Scientist: The target is melanoma-derived growth regulatory protein: MALAWVLLLGALLGAAHGGWHMDKLAERKLCADTDCSHPISIAVAVQDYVAPDCRFLHVQRGQILYVFSKLKGRGRLFWGGSVQGDYYGEQPARLGYFPSSVVQESHYLKPGKVDVKTDRWDFYCP

The starting binder is a nanobody: QVQLQESGGGLVQAGGSLRLSCAASGSVTSGDPMGWYRQAPGKQREFVAISTRFGTYYAGSVKGRFTISRDNAKNTVYLQMNSLEPEDTAVYYCNVITPEGIYWGQGTQVTVSA

Folding the sequences together gives this model.
């Protein structure tokens, strides 16, 4: 009985402290700046994408996305970005990865020419 | 900067038709996607249709019933809505996607009565 209570308490405390790091999709990415804080492009989703896990972004046809990074190497088919918020101009809040094939870039903003190392936060699941 | 003005909304019976228009003023080019989105009370805004330089795309719920078209000389996008159903009742918003940002109209009400 005491051991079972300790395990339950530990699980609750772990959940309260945050999420999980997932395996990296890639070691390097291309961004518009060293902090990957400026979007490379604006894109329109032309296909649905069901995220297989929390590293990825659910995408619905017609959604508008800001692209912040493009993975290199084994992850090169995936771009990182966020769905533009609702009608009221909500700022992009949540980043995730999606296949580049499900979007069409409508406007290039700042060239994604800065090679950046991915870090633990690129694949963090809250 | 871009301003958008929707028109053509109104009350229509189920099975009827409406044609929405959205005229863009300001710096808009034929390569800037223009689209229609809608929001019913208590629901999130949802995609309806978009015209891009690569083609037109529709939400599954309106495909075959709605047609988006564009007059680039007037910077105007249209939404022909046929076979309207009560679930099409919503405020319809147009938008345009430009390098400076995403611009939205104020919306036009479409009400489909049974």
């Amino acid at each position: 009985m005491a051991l079972a209570w300790v395990l339950l308490l530990g699980a609750l405390l772990g959940a309260a402290h945050g999420g999980w790091h997932m395996d990296k999709l890639a070691e390097r990415k291309l961004c518009a700046d060293t902090d990957c804080s400026h979007p490379i492009s604006i894109a329109v989703a032309v296909q649905d994408y069901v995220a297989p896990d929390c590293r990825f972004l659910h995408v619905q046809r017609g959604q508008i996305l800001y692209v912040f990074s493009k993975l290199k190497g084994r992850g090169r088919l995936f771009w990182g970005g966020s769905v533009q918020g609702d009608y009221y101009g909500e700022q992009p809040a949540r980043l995730g990865y999606f296949p580049s094939s499900v979007v069409q870039e409508s406007h290039y903003l700042k060239p994604g020419k800065v090679d950046v190392k991915t870090d633990r936060w690129d694949f963090y699941c809250p | 900067q871009v301003q958008l003005q929707e028109s053509g909304g109104g009350l229509v019976q189920a099975g009827g038709s409406l044609r929405l228009s959205c005229a863009a003023s300001g710096s808009v080019t034929s390569g800037d996607p223009m689209g229609w989105y809608r929001q019913a009370p208590g629901k999130q805004r949802e995609f309806v249709a978009i015209s891009t330089r690569f083609g037109t795309y529709y939400a599954g719920s309106v495909k075959g019933r709605f047609t988006i078209s564009r007059d680039n000389a007037k910077n105007t996008v249209y939404l022909q809505m046929n076979s309207l159903e009560p679930e099409d009742t919503a405020v319809y918003y147009c938008n345009v996607i430009t390098p400076e940002g995403i611009y939205w109209g104020q919306g036009t009400q479409v009400t489909v009565s049974a």

Where do they meet?

Colleague: Mostly on target strands carrying I42, V44, G62, I64, Q104, S106 and H107, with V46, R61, Q84 and L109 in loops. Numbering is sequential along each chain, not an antibody scheme. Every structure and outcome here is predicted rather than measured.

Scientist: The first trial makes T98V and I102A in the binder's CDR3. What do they do to affinity?

Colleague: They reduce predicted affinity. T98 only grazes target I42 and H107, while I102 rests against target I64 and Q84. The variant cannot be placed reliably. Alanine may cover I64 too poorly, but the two mutations aren't separated. The starting design remains the parent, the running best on which each trial builds.

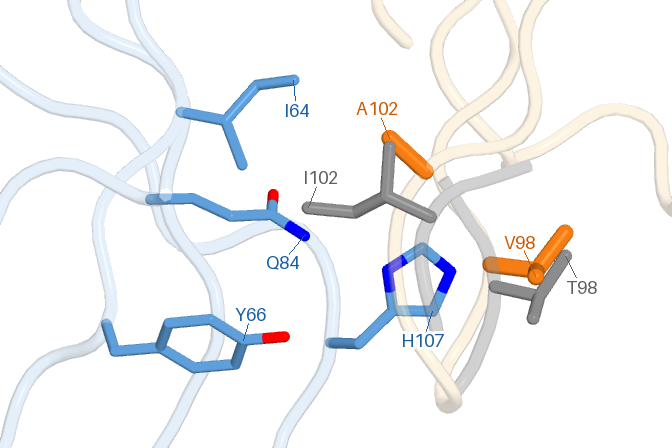
I102A and T98V, with old side chains gray, new ones orange, and target I64, Y66, Q84 and H107 blue. Only one of the repeated predictions is pictured each time, with dashes for its possible hydrogen bonds; the text goes by what most predictions agree on, which may be fewer bonds.

Scientist: After Y58Q in CDR2 and I97L in CDR3, does it bind more or less avidly?

Colleague: Less avidly, by prediction, with no dependable pose. In the parent, Y58 and I97 make backbone hydrogen bonds to target R61 and H107 respectively, and I97 lies against target I64. Leucine branches farther from the backbone than isoleucine, so it may support that arrangement less well.

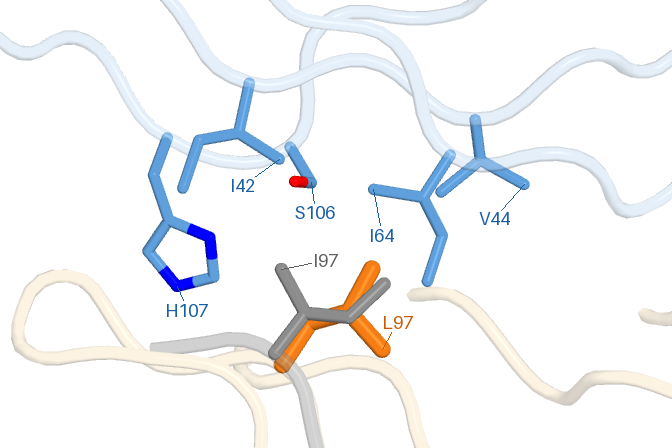
I97L beside target I42, V44, I64, S106 and H107.

Scientist: Assume Y57R in CDR2 and I97F are introduced. Is binding predicted to drop?

Colleague: Yes, sharply. Y57 covers target V46 and hydrogen-bonds to target Q104. Arginine would bring charge to that nonpolar contact, and phenylalanine might crowd target I64, though the variant's position is too uncertain to confirm either.

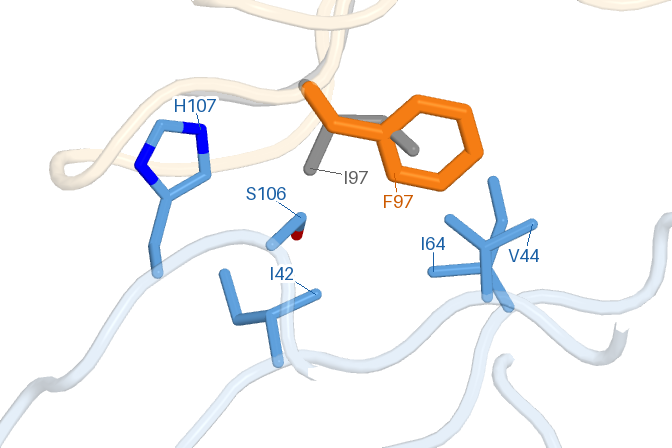
I97F laid onto the parent's pose, near target V44, I64 and H107.

Scientist: What do I97V and T98K do to affinity?

Colleague: They raise predicted affinity, and this becomes the parent. V97 keeps the contact with target I64 and the backbone bond to H107, and now also leans on that histidine. K98 stays as peripheral as threonine. Elsewhere, binder P33 gains contact with target V44, and binder Y37 with target Y87. Valine branches like isoleucine but is smaller, which may let the surfaces settle together, although lysine could contribute too.

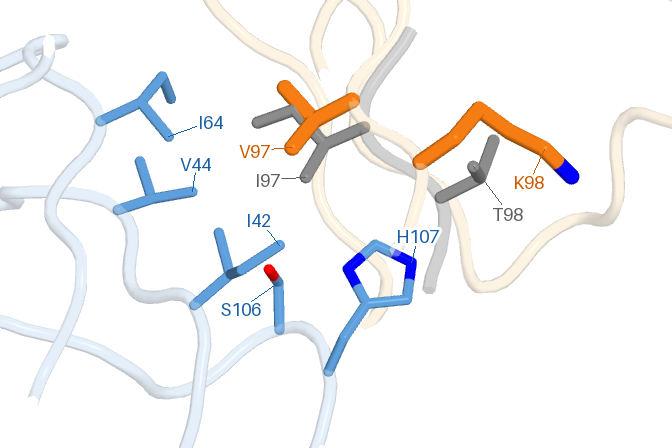
I97V and T98K with target I42, I64 and H107.

Scientist: After Y57I and I102D, is binding tighter or weaker?

Colleague: Much weaker in the prediction, and no trustworthy complex emerges. Isoleucine cannot supply tyrosine's hydrogen bond to target Q104. Aspartate would put a charge where I102 meets target I64, probably a costly place to shed water.

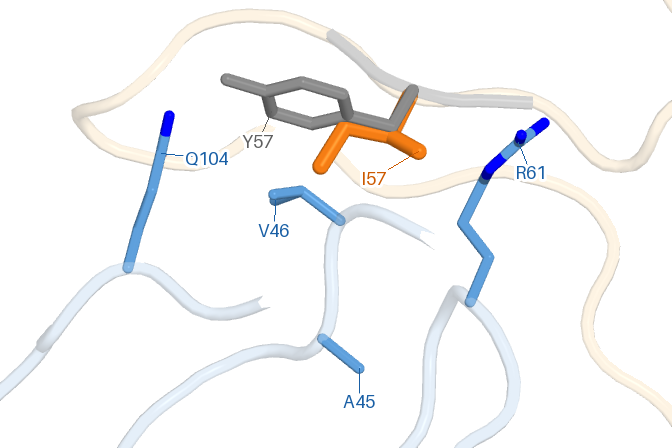
Y57I laid onto the parent's pose, near target V46, R61 and Q104.

Scientist: Suppose D32S in CDR1 comes with Y57L. Is binding predicted to fall?

Colleague: Yes, by a lot. D32 hydrogen-bonds to target H107, and Y57 to target Q104. Serine may be too short for the first bond and leucine cannot make the second, but the new contacts are unresolved.

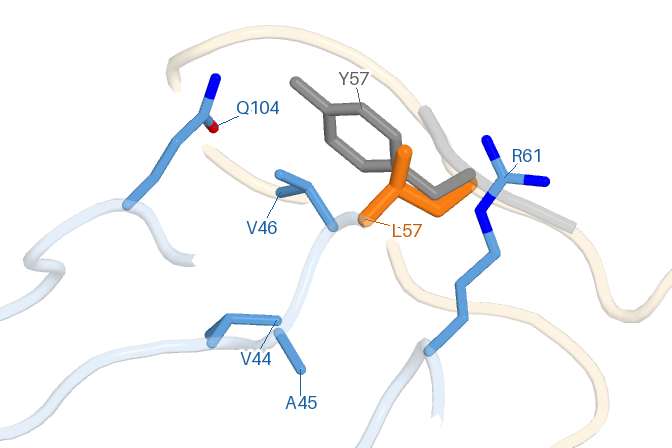
Y57L beside target V44, V46, R61 and Q104.

Scientist: How do P33L in CDR1 and P99N in CDR3 affect affinity?

Colleague: They greatly reduce computed affinity, leaving no clear docking arrangement. P33 sits against target V44 and S106, and P99 against target H107. Prolines offer compact nonpolar surfaces and restrain the backbone, so replacing both may cost fit and loop shape together.

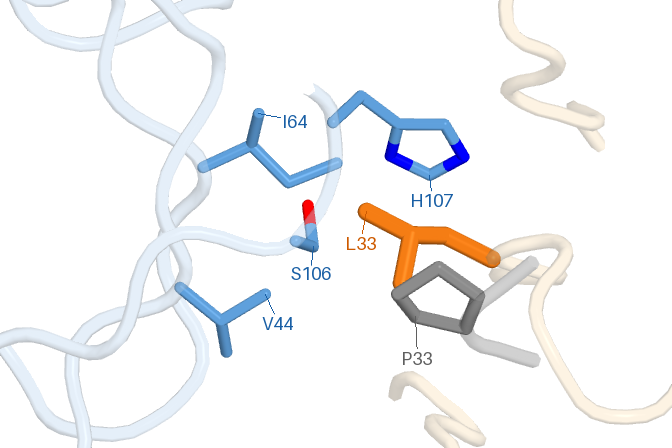
P33L among target V44, I64, S106 and H107.

Scientist: After I50L and Y57F, both in CDR2, does it bind more or less avidly?

Colleague: Less avidly, the prediction suggests. L50 still meets target V44 and F57 still covers target V46, but the packing and hydrogen bond with target Q104 disappear. That points toward tyrosine's hydroxyl, without clearing I50L.

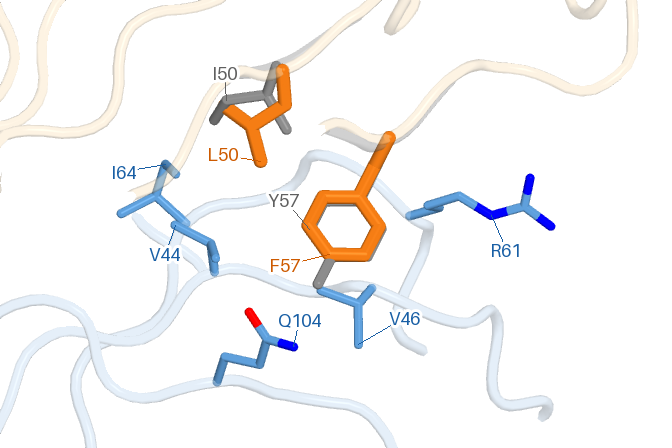
Y57F and I50L with target V44, V46 and Q104.

Scientist: Assume G31Y in CDR1 and Y57W. Is binding predicted to drop?

Colleague: Yes, it is. Y31, like glycine, only skims target S106 and H107. W57 contacts target V46 and Q104 but lacks the hydrogen bond, so ring contact alone may be insufficient. In the binder's framework, Y37 gains packing with target G62, while W104 loses target Y87.

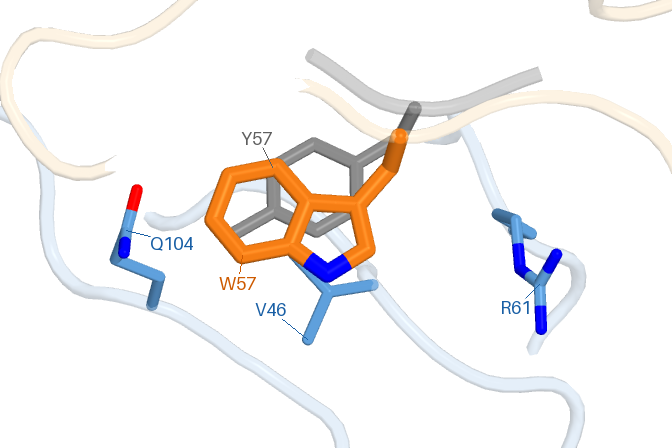
Y57W beside target V46, R61 and Q104.

Scientist: What do Y57F and V97M do to affinity?

Colleague: Predicted affinity falls steeply, and the binder has no reliable placement. Phenylalanine again removes the hydroxyl that bonds to target Q104. Long, flexible methionine may also fit poorly where compact valine meets target I64 and H107.

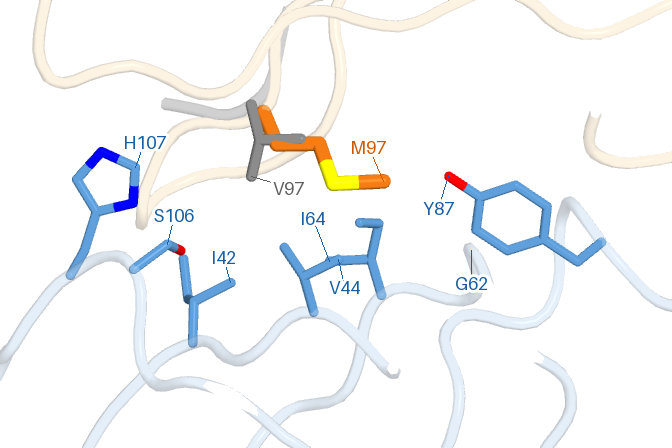
V97M laid onto the parent's pose, near target V44, I64 and H107.

Scientist: With I50F and V97F, does it hold more or less tightly?

Colleague: Less tightly as modelled, and in a different pose. F50 keeps target V44 and adds I64 and S106. F97 moves from target I64 and H107 to V44 and S106, giving up its backbone bond. The two rings may be too bulky for the original arrangement.

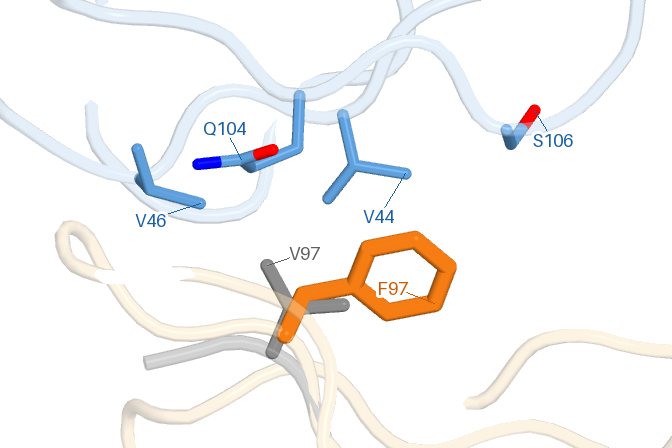
V97F with the old binder laid onto the new pose, near target V44, V46, Q104 and S106.

Scientist: Suppose F54L in CDR2 and I102V are introduced. Is binding predicted to drop?

Colleague: No, it's predicted to rise, and both mutations join the parent. L54 lies against target Q104, as phenylalanine does. V102 keeps target I64 but lets go of Q84. The contacts don't explain the gain, though smaller nonpolar side chains may simply fit more easily.

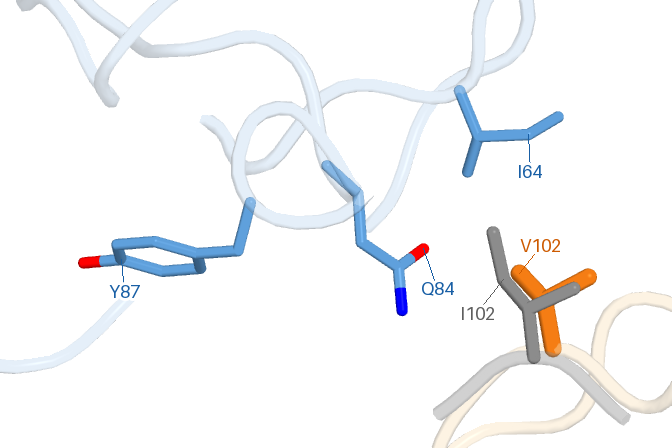
I102V beside target I64, Q84 and Y87.

Scientist: What happens to affinity with G31P and the CDR2 mutation T52A?

Colleague: It drops substantially in the prediction. The parent's T52 hydrogen-bonds to target Q104, whereas alanine hardly reaches it, and a new backbone bond from binder L54 to that glutamine doesn't compensate. P31 brushes target S106 but no longer H107. The lost hydroxyl is a plausible cause, as is proline constraining CDR1.

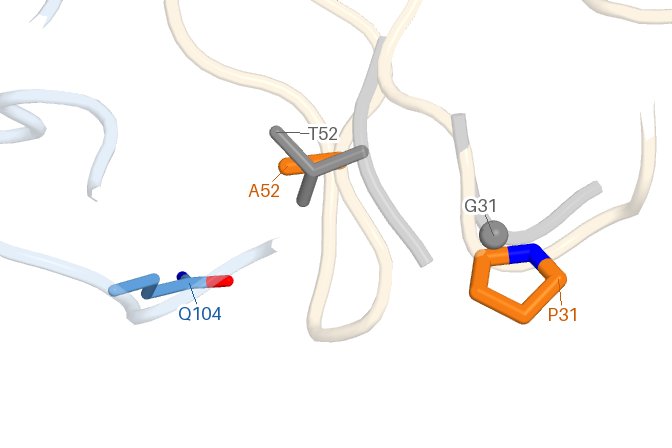
G31P and T52A with target Q104.

Scientist: After G31S and P99Q, does it bind more or less avidly?

Colleague: Less avidly, by computation. S31 remains at the fringe of target S106 and H107. Q99 keeps target H107 and also reaches L109, so added contact need not help. Glycine and proline may matter here for the loop shapes they allow.

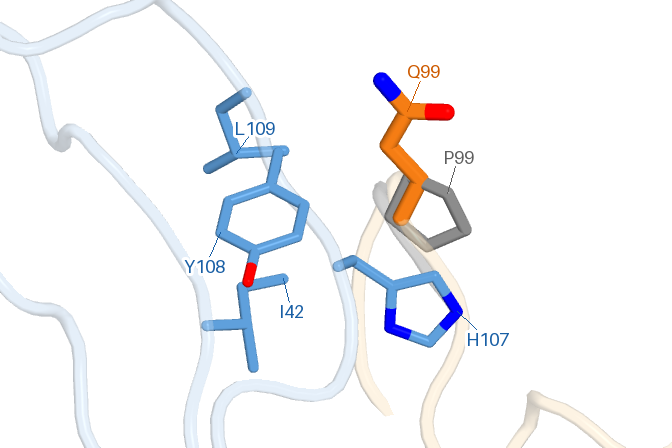
P99Q near target I42, H107, Y108 and L109.

Scientist: Assume L54F and P99H. Is binding expected to drop?

Colleague: Yes, a drop is predicted. The restored F54 still meets target Q104, H99 still meets target H107, and binder V97 picks up packing on H107 that the current parent lacks. Those contacts offer no clear reason for the loss.

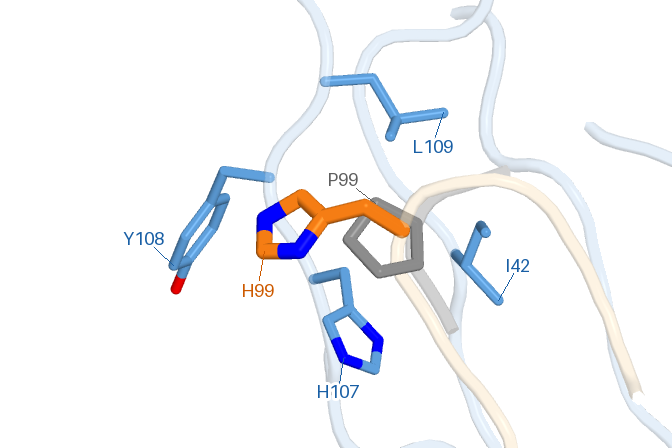
P99H near target I42, H107, Y108 and L109.

Scientist: What do Y57S and P99S do to affinity?

Colleague: They lower modelled affinity. S57 hydrogen-bonds to the backbone of target V46, but forfeits tyrosine's packing on V46 and Q104 and its bond to Q104. S99 stays against target H107. One new bond apparently cannot repay the loss of the aromatic ring, proline's rigidity, or both.

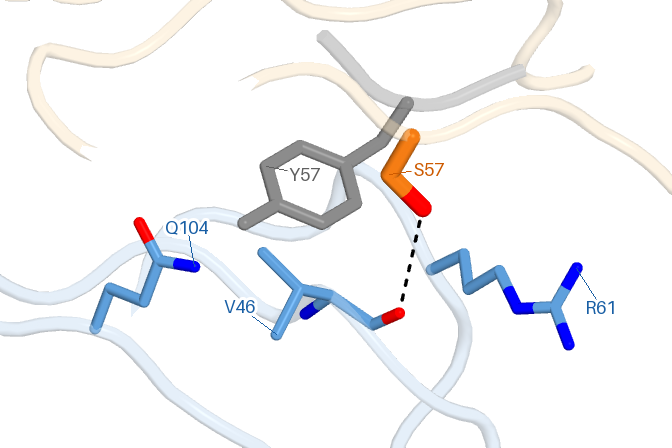
Y57S beside target V46, R61 and Q104.

Scientist: After G31R and K98T, is binding stronger or weaker?

Colleague: Weaker, according to the prediction. Before and after, position 31 only grazes target S106 and H107, and position 98 target I42 and H107. The contacts leave this unexplained, though loop conformation or charge placement could be involved.

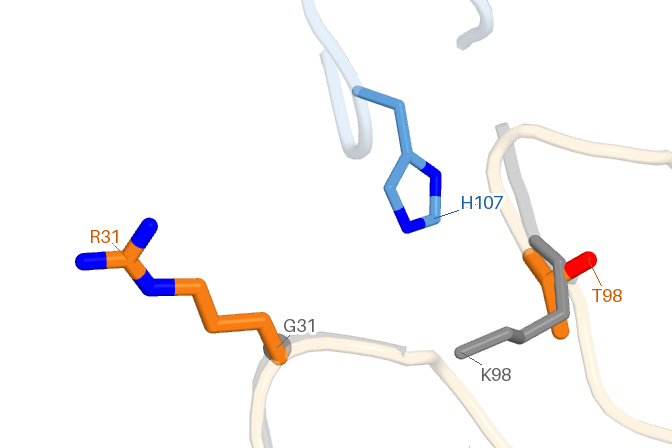
K98T and G31R with target H107.

Scientist: Suppose D32L and V97L are introduced. Is binding predicted to fall?

Colleague: Yes, heavily, with no credible bound structure. L32 cannot reproduce aspartate's side-chain hydrogen bond to target H107. L97 may disturb both the fit against target I64 and the backbone bond to H107, so two links to that histidine are at risk.

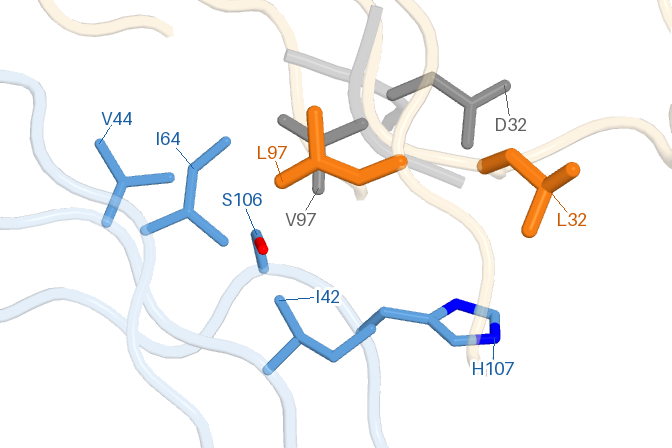
V97L and D32L with target I64, S106 and H107.

Scientist: Which design is best overall?

Colleague: The one carrying F54L, I97V, T98K and I102V: QVQLQESGGGLVQAGGSLRLSCAASGSVTSGDPMGWYRQAPGKQREFVAISTRLGTYYAGSVKGRFTISRDNAKNTVYLQMNSLEPEDTAVYYCNVVKPEGVYWGQGTQVTVSA

It is predicted to bind far better than the start, with moderate confidence in the interface.

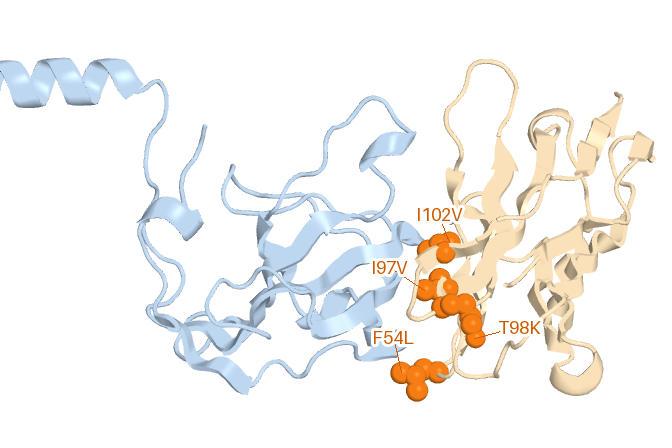
The final complex, target pale blue and binder pale orange, with the F54L, I97V, T98K and I102V side chains as orange spheres.

Scientist: So what does this target want from a binder?

Colleague: The predictions favor compact nonpolar side chains over its hydrophobic strand residues: binder P33 and I50 on target V44, and V97 and V102 on target I64. Around them, target Q104 takes hydrogen bonds from binder T52 and Y57 and contact from L54. Target H107 takes bonds from binder D32 and the V97 backbone, with P99 alongside. Binder Y37, F47 and the Y58 backbone hold target R61 and G62.

Because the mutations come in pairs, preferences at single positions are inferences. Still, the predictions favor tyrosine at 57, whose ring covers target V46 while its hydroxyl reaches Q104, and a small beta-branched residue at 97, with G31, K98 and P99 retained. They disfavor leucine, methionine or phenylalanine at 97, alanine or aspartate at 102, replacing the interface prolines, and removing the hydrogen-bond partners of target Q104 and H107.